The target is a ketosteroid isomerase-like protein from Pseudomonadota: MTAVTEALVMEIEAAFNSRDVERILSYFAEDGVFFTARGPTKTGIELKGKAAIGVFLRDRFSYIPDMYWNPQYRFVAGDRGVSYWTVTGTNQRTGATLDLHGCDIFHFRDGKIVLKDTFWKTIEP

The starting binder is a nanobody of 115 residues: QLQLVESGGGLVQAGGSMRLSCAASRNILPFIVGWHRQAPGKQRELVAKILLEDTDYADSVKGRFTISRDNTKNTVYLQMNSLKVEDTAVYYCAALSISDGQEYWGQGTQVTVSS

In silico complex, binder last:
Amino acid sequence: MTAVTEALVMEIEAAFNSRDVERILSYFAEDGVFFTARGPTKTGIELKGKAAIGVFLRDRFSYIPDMYWNPQYRFVAGDRGVSYWTVTGTNQRTGATLDLHGCDIFHFRDGKIVLKDTFWKTIEP
Amino acid sequence: QLQLVESGGGLVQAGGSMRLSCAASRNILPFIVGWHRQAPGKQRELVAKILLEDTDYADSVKGRFTISRDNTKNTVYLQMNSLKVEDTAVYYCAALSISDGQEYWGQGTQVTVSS
Repeated sequence: MTAVTEALVMEIEAAFNSRDVERILSYFAEDGVFFTARGPTKTGIELKGKAAIGVFLRDRFSYIPDMYWNPQYRFVAGDRGVSYWTVTGTNQRTGATLDLHGCDIFHFRDGKIVLKDTFWKTIEP
Repeated sequence: QLQLVESGGGLVQAGGSMRLSCAASRNILPFIVGWHRQAPGKQRELVAKILLEDTDYADSVKGRFTISRDNTKNTVYLQMNSLKVEDTAVYYCAALSISDGQEYWGQGTQVTVSS
């Protein structure tokens, strides 16, 4: 049994900042699910399984190749983890900048992500 | 930007078959692509959708309709078999970007099933 620790959450944060999709996917269970920050439902878009998550990540990094999460803090409780951060980057399809607060709520099973629920702060004029 | 163009609609007798095509202006891999329909006086409803190998269907069409894709042609198909008069509707192709949540719609194609 792999305990869920802040060190594990830090490893996941570092994996995302490497933008190495295979490294990121190695932290997910085979049946892991990713709720994206944007989408047409209250859970965003539900990406089920590593194949779908991989397509998403490769596409995202293709147009925001400088995407970077600057962690502010993290904590764990049982099989749950939270990472709170600022995410930055430049969308090369539109020219828009990304610069907002957000967080991830992680659910773990045997030290692997079974759910990553991502929230972005909405910036409204 | 993503452009979607539907084709293949028309008139068909009940019990017949028809295939709709949705041609995309670029790679559809990072999209959930679906077919929606709107019958006269009814709200638009999802008929079928596909992402990678995963498909989903409305109960009213299960076993009769099949959604598929050809990534080399950036095209999604809806094969409609055992057509019923109640399948008469305008059919729309829609694509949802899984990375940014942006939604794109085609202009629609009419399917008319005569008794």

Residues are numbered sequentially along each chain, not by an antibody scheme. The site on the target comprises helix residues A51, A52, V55, F56, D59, R60 and Y63, strand residue L47, and loop residues T36, R38, G39, P40, I45 and R93. The binder meets it with all three binding loops, CDR1, CDR2 and CDR3.

Nothing here is measured: all structures and effects on binding are computed predictions. Every edit is in the binder, and each variant is built from and compared with the parent sequence, meaning the best design so far.

Does the variant with I98V, D100S and G101A, all in CDR3, enhance binding to the target? Yes, it is predicted to enhance binding, and it becomes the parent sequence. The shorter V98 still rests against target L47 and F56 but gives up I45 and V55. S100 grazes target R38 and Y63, as the aspartate does. Where G101 only brushes target I45, A101 sits against target R38. That new contact may outweigh the lost ones, but the three edits arrive together, so none can take the credit.

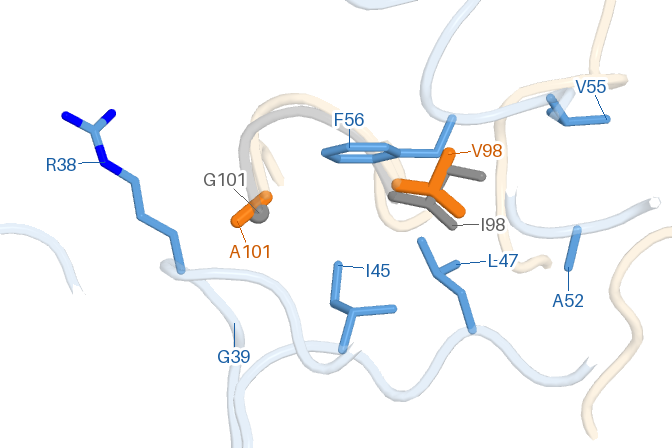
Edits I98V and G101A, with old side chains in gray, new ones in orange, and target residues including R38, I45, L47, V55 and F56 in blue. Here and below, any dashes link polar atoms that lie close in one sampled model; the text goes by what most predictions agree on, which may be fewer bonds.

Would the L29I variant bind the target more weakly than the parent sequence, or more strongly? Much more weakly, the prediction says. In this parent, L29 of CDR1 only skims V55 on the target helix, and with isoleucine the binder cannot be placed reliably. So light a contact does not explain so large a drop.

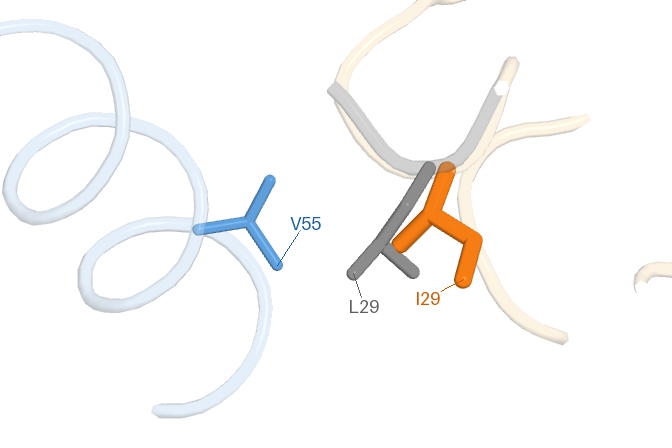
L29I laid onto the parent's pose, beside target V55.

Does Q102E reduce how well the binder holds onto the target? No, the modelled hold becomes firmer, and E102 is carried forward. This CDR3 edit replaces a neutral amide with a negative charge of similar size. Neither side chain makes a lasting contact with the target, so the contacts leave the gain unexplained.

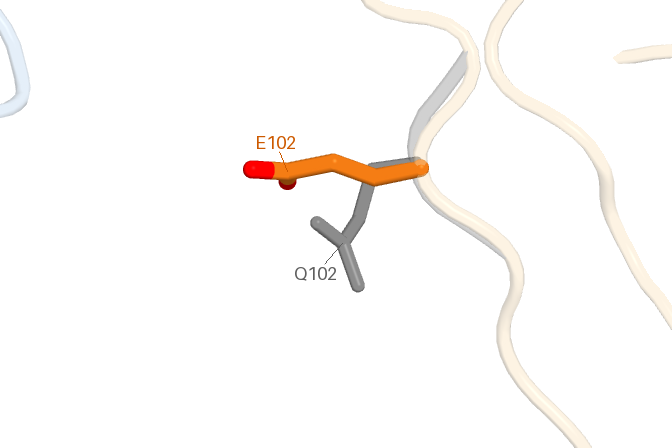
Q102E, with no target residue near enough to be drawn.

Does combining D54E in CDR2 with S97G and S99N in CDR3 enhance binding? No, predicted binding falls sharply, and no dependable pose emerges. In the parent, D54 lightly touches target K48, and S97 does the same with target I45 and D59. S99 is much more involved: it nestles among target F56, D59, R60 and Y63, hydrogen-bonds to D59 and Y63, and makes backbone hydrogen bonds to R60 and Y63. Disturbing that network is a plausible cause, though this variant cannot separate the edits.

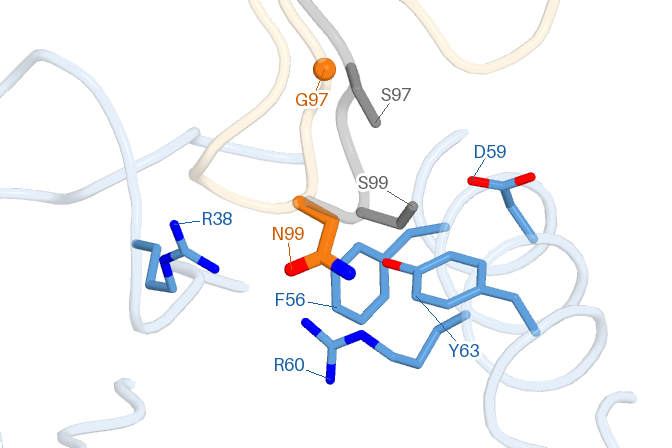
S99N and S97G laid onto the parent's pose, with target R38, F56, D59, R60 and Y63.

With E102 now in place, would L29I make binding weaker or stronger? Probably neither: the two designs are computed to be roughly equal, and the parent keeps leucine. Here both L29 and I29 lie against target V55, as suits two hydrophobic side chains of the same size. The contrast with the earlier L29I variant warns against judging an edit from a single prediction.

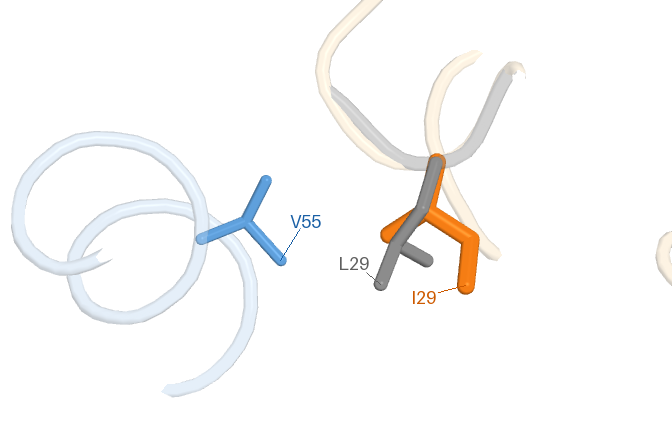
L29I next to target V55.

Does L96D, in CDR3, loosen the binder's hold? Yes, the predicted hold is greatly reduced. L96 covers P40 and I45 in a target loop, whereas the aspartate variant has no well-defined placement. Those nonpolar side chains offer a carboxylate nothing in return for shedding its water, which probably accounts for the loss.

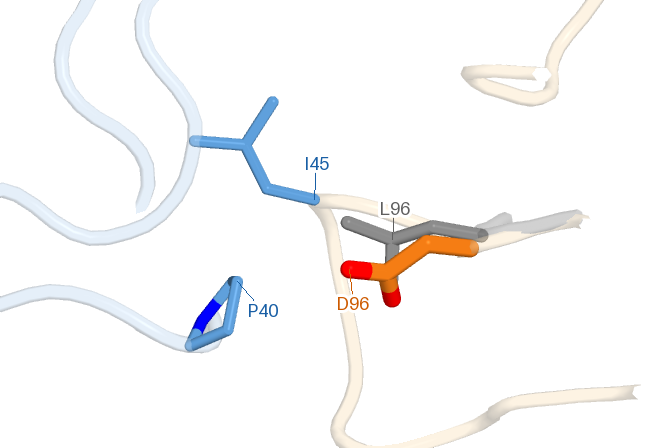
L96D overlaid on the parent's pose, with target P40 and I45.

Does the variant with L51D in CDR2 and S100G and A101K in CDR3 improve binding? No, it is expected to bind far less well, and its position on the target is uncertain. In the parent, L51 grazes target L47 and A52, S100 grazes target R38 and Y63, and A101 leans on R38. Aspartate would bring a charge near a hydrophobic patch, glycine could loosen the loop, and lysine would put a positive charge beside an arginine. Any of these could contribute.

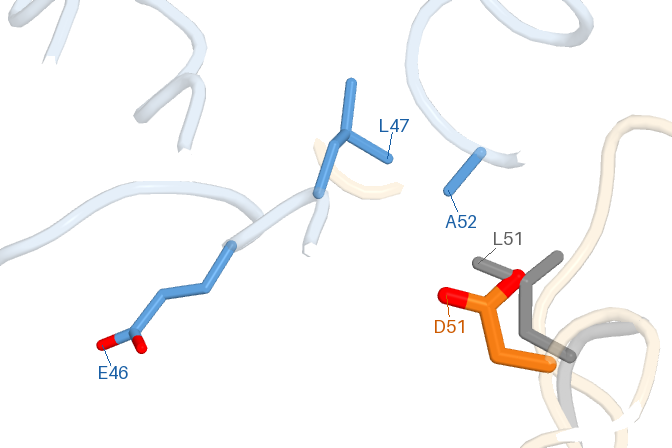
L51D overlaid on the parent's pose, with target E46, L47 and A52.

Would the P30N variant be a weaker or a stronger binder than the parent sequence? Far weaker, by prediction. P30 in CDR1 rests against target D59, and with asparagine no reliable complex is found. A compact nonpolar residue may fit against this part of the helix better than a polar amide does.

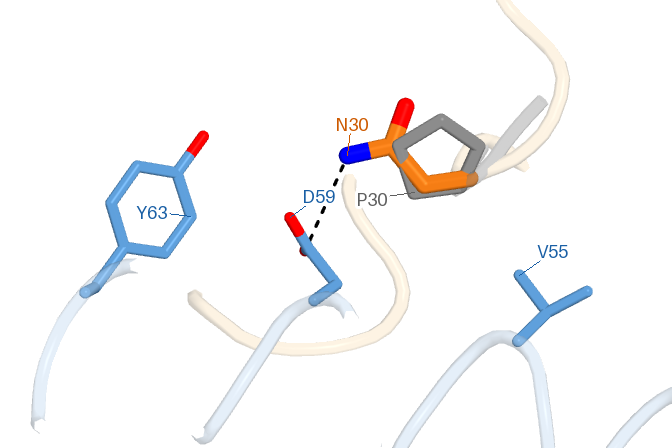
P30N with target V55, D59 and Y63.

Does S99N on its own reduce the binder's hold? Yes, the computed hold drops steeply, so this edit is damaging even without D54E and S97G. Serine's hydroxyl bonds to target D59 and Y63 in a niche also lined by F56 and R60, while the asparagine variant finds no settled pose. Asparagine can form hydrogen bonds too, but it is probably too large to make them in the same space.

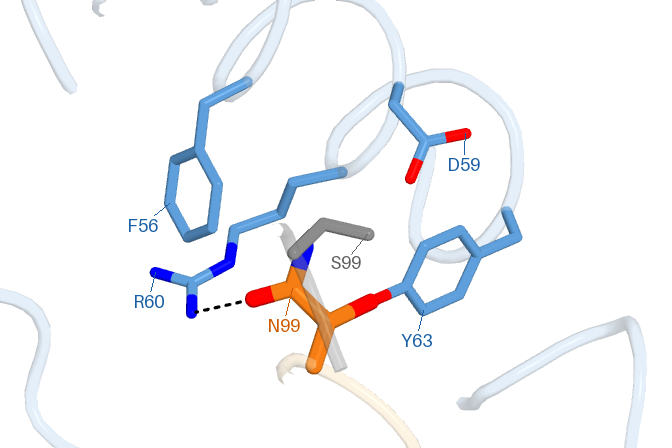
S99N among target F56, D59, R60 and Y63.

Does P30I together with S100D and A101G enhance binding? No, it greatly reduces predicted binding, and the binder cannot be positioned with confidence. The two CDR3 edits restore starting residues, removing the methyl group that meets target R38. In CDR1, a branched isoleucine replaces the proline against target D59 and may crowd the helix. How the loss divides among the three is unknown.

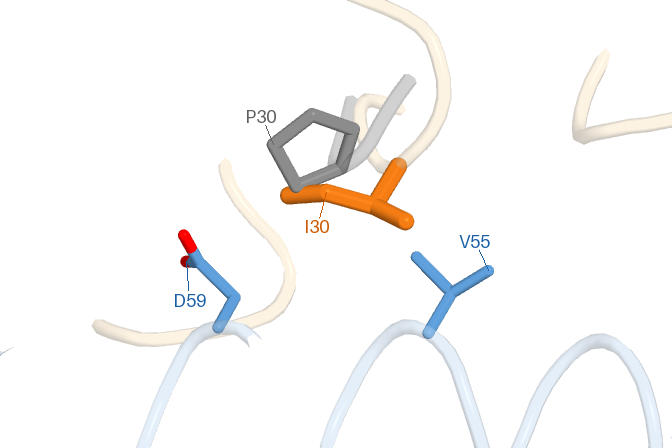
P30I laid onto the parent's pose, with target V55 and D59.

Would a variant carrying P30A, V98I and E103V bind more weakly or more strongly? More strongly, according to the prediction, and all three edits enter the parent sequence. A30 keeps the contact with target D59, so the proline ring is not required here. I98 regains target I45 and V55 while keeping L47 and F56, plausibly filling that hydrophobic patch better than valine. Position 103 in CDR3 has no persistent target contact as either residue. No one edit is isolated as the cause.

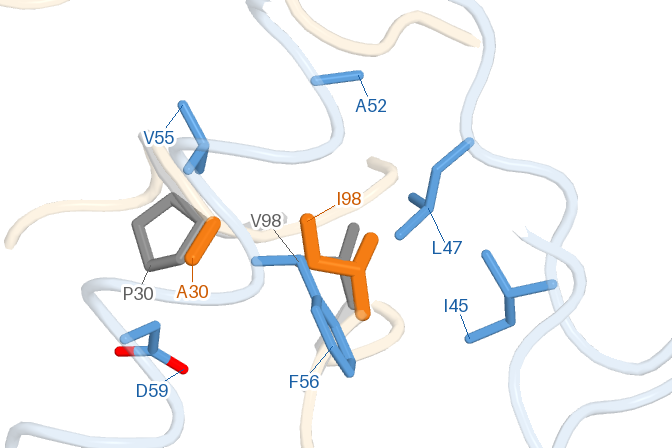
V98I and P30A with target I45, L47, A52, V55, F56 and D59.

Does L52H, in CDR2, weaken the hold on the target? Yes, the modelled hold is much reduced. L52 spreads over target A51, A52 and V55, while histidine keeps only A52 and V55. A flat, polar ring seems a poor match for this nonpolar face of the helix. Elsewhere, binder S100 gains a backbone hydrogen bond to target R38, which does not make up the difference.

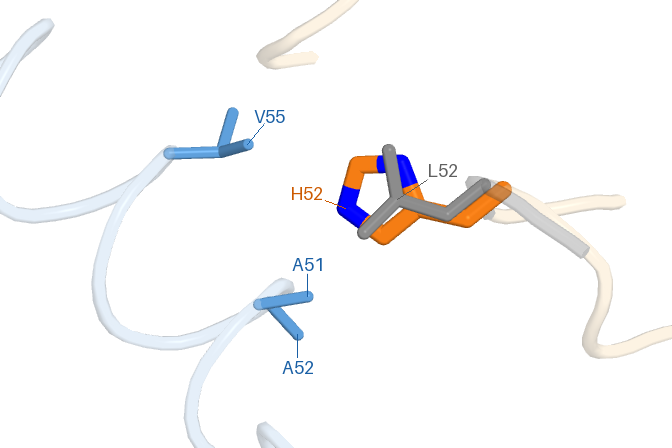
L52H with target A51, A52 and V55.

Does the S99D variant enhance binding? No, predicted binding is far weaker, with no trustworthy pose. The edit removes the hydroxyl that bonds to target D59 and Y63 and would set a larger, negative group beside D59. Repulsion and crowding are both likely, despite the nearby positive charge of target R60.

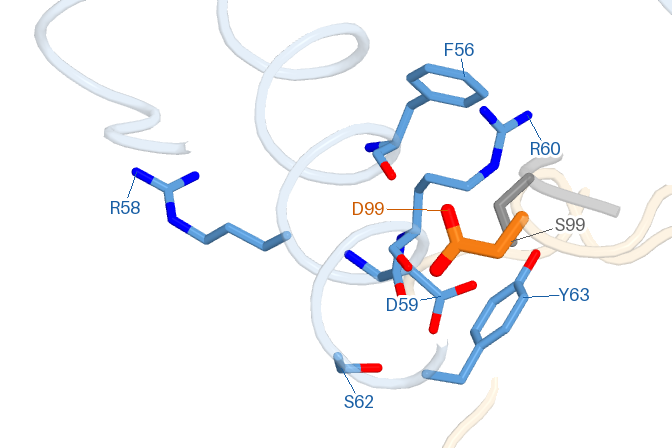
S99D overlaid on the parent's pose, with target residues including F56, D59, R60 and Y63.

Now that its neighbour is A30, would L29I give weaker or stronger binding? Most likely neither: the predictions are about level, and L29 stays. Leucine lies against target V55, while isoleucine only brushes it. This parent seems to tolerate a looser contact there, but gains nothing from the swap.

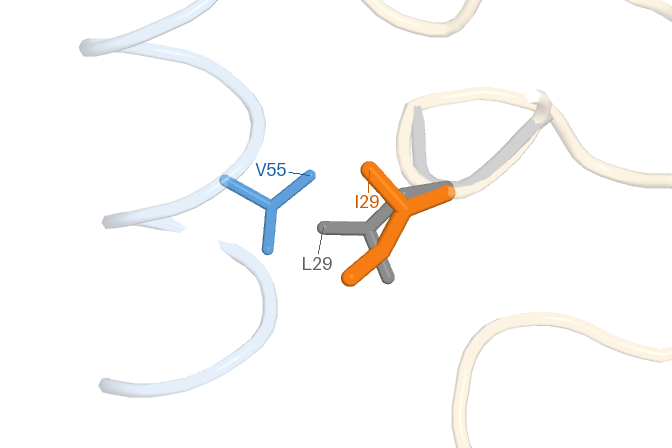
L29I with target V55.

Does L51I reduce how well the binder holds on? Yes, the hold is predicted to weaken. L51 in CDR2 makes glancing contact with target L47 and A52, and I51 has no consistent contact at all. Isoleucine branches closer to the backbone than leucine, so shape may matter here even when size and hydrophobicity are preserved.

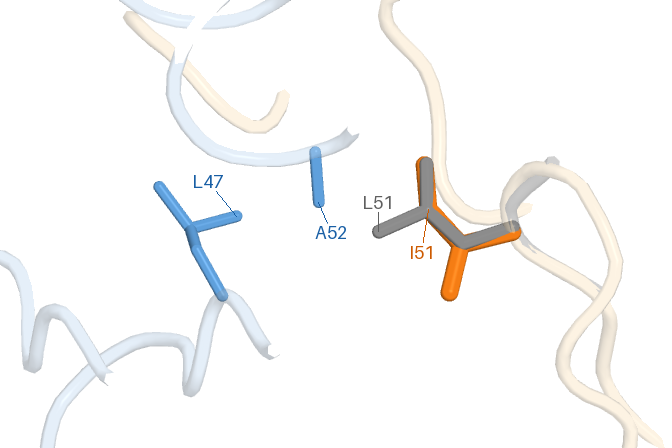
L51I with target L47 and A52.

Does the S99G variant improve binding? No, it reduces computed binding, though less severely than asparagine or aspartate at this position. G99 retains the backbone hydrogen bonds to target R60 and Y63, but loses serine's packing and its side-chain bonds to target D59 and Y63. Together these variants suggest that a small residue lets the loop seat itself, and that the hydroxyl then adds to the grip.

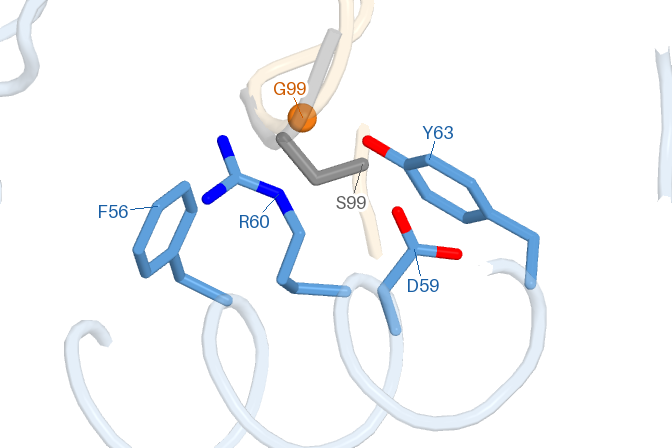
S99G among target F56, D59, R60 and Y63.

Would A30I and I32V in CDR1, with S100W in CDR3, make binding weaker or stronger? Much weaker is the prediction, and the variant has no clear placement. In the parent, A30 sits against target D59, I32 skims target I45, and S100 skims target R38 and Y63. Added bulk at binder position 30 or 100 could obstruct the fit. Both variants containing I30 fare badly, but neither tests it alone.

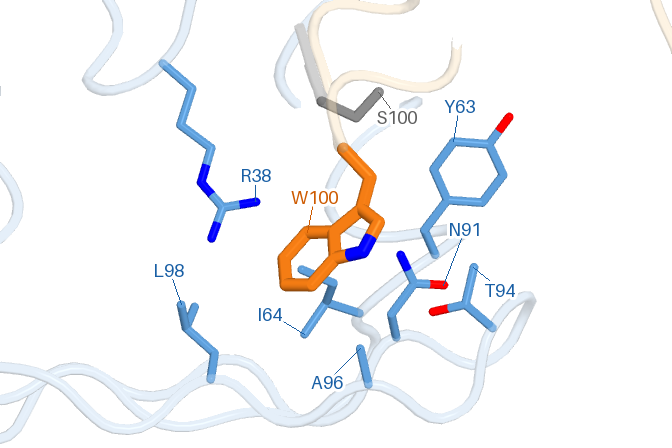
S100W laid onto the parent's pose, with target residues including R38, Y63, I64 and N91.

Does E53G in CDR2, combined with I98V and S100T, reduce the hold? Yes, the predicted hold is greatly reduced. Binder position 53 has no stable target contact before or after, and V98 again gives up target I45 and V55. T100 gains packing against target Y63 and a backbone hydrogen bond to target R38, yet binder S99 loses its side-chain bond to Y63 and binder L29 loses its packing against V55. The new contacts may come at the cost of more useful ones. V98 also appears in an earlier improved variant, so it cannot simply be blamed.

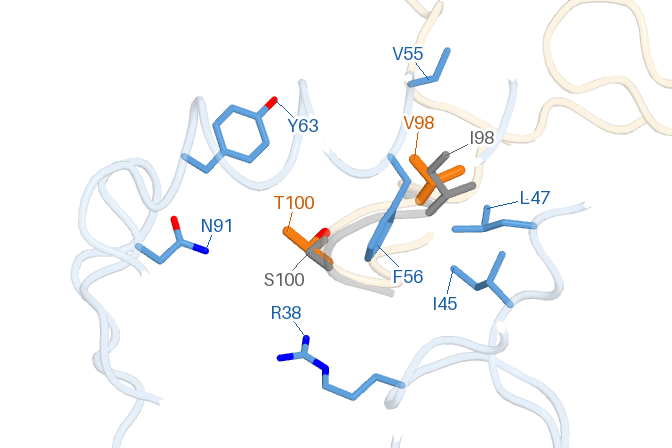
I98V and S100T with target residues including R38, I45, L47, V55, F56 and Y63.

The best design overall carries P30A, D100S, G101A, Q102E and E103V, with position 98 back at its original isoleucine. It is predicted to bind far better than the starting binder, and its interface is modelled with confidence.

Its sequence is: QLQLVESGGGLVQAGGSMRLSCAASRNILAFIVGWHRQAPGKQRELVAKILLEDTDYADSVKGRFTISRDNTKNTVYLQMNSLKVEDTAVYYCAALSISSAEVYWGQGTQVTVSS

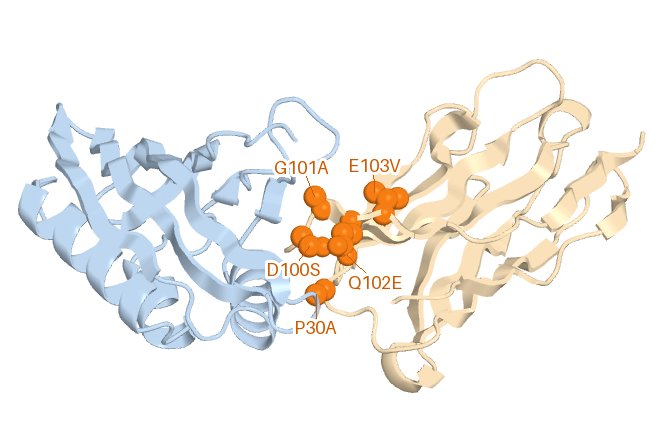
The whole final complex, with the target in pale blue, the binder in pale orange, and side chains that differ from the start as orange spheres.

Against this target, the predictions favor a binder that combines hydrophobic packing with a small polar anchor. The anchor is S99, which hydrogen-bonds to target D59 and Y63 and, through the backbone, to R60 and Y63. The packing comes from L96 on target P40 and I45, L52 on target A51, A52 and V55, and I98 on target I45, L47, V55 and F56, although valine can serve at 98 in some combinations. Leucine is preferred to isoleucine at binder position 51, and isoleucine offers no advantage over L29 against target V55.

Around that core, the favored design has small residues: A30 against target D59, S100 near target R38 and Y63, and A101 against R38. Each of these arrives with other edits, as does V103, so their separate worth is uncertain. E102 improves predicted binding on its own, without a steady contact. The predictions disfavor asparagine, aspartate or glycine at binder position 99, charged or polar replacements for L96 and L52, and asparagine at 30. With less certainty, they also argue against bulk at 30 or 100, a negative charge at 51, and a positive charge at 101 beside target R38.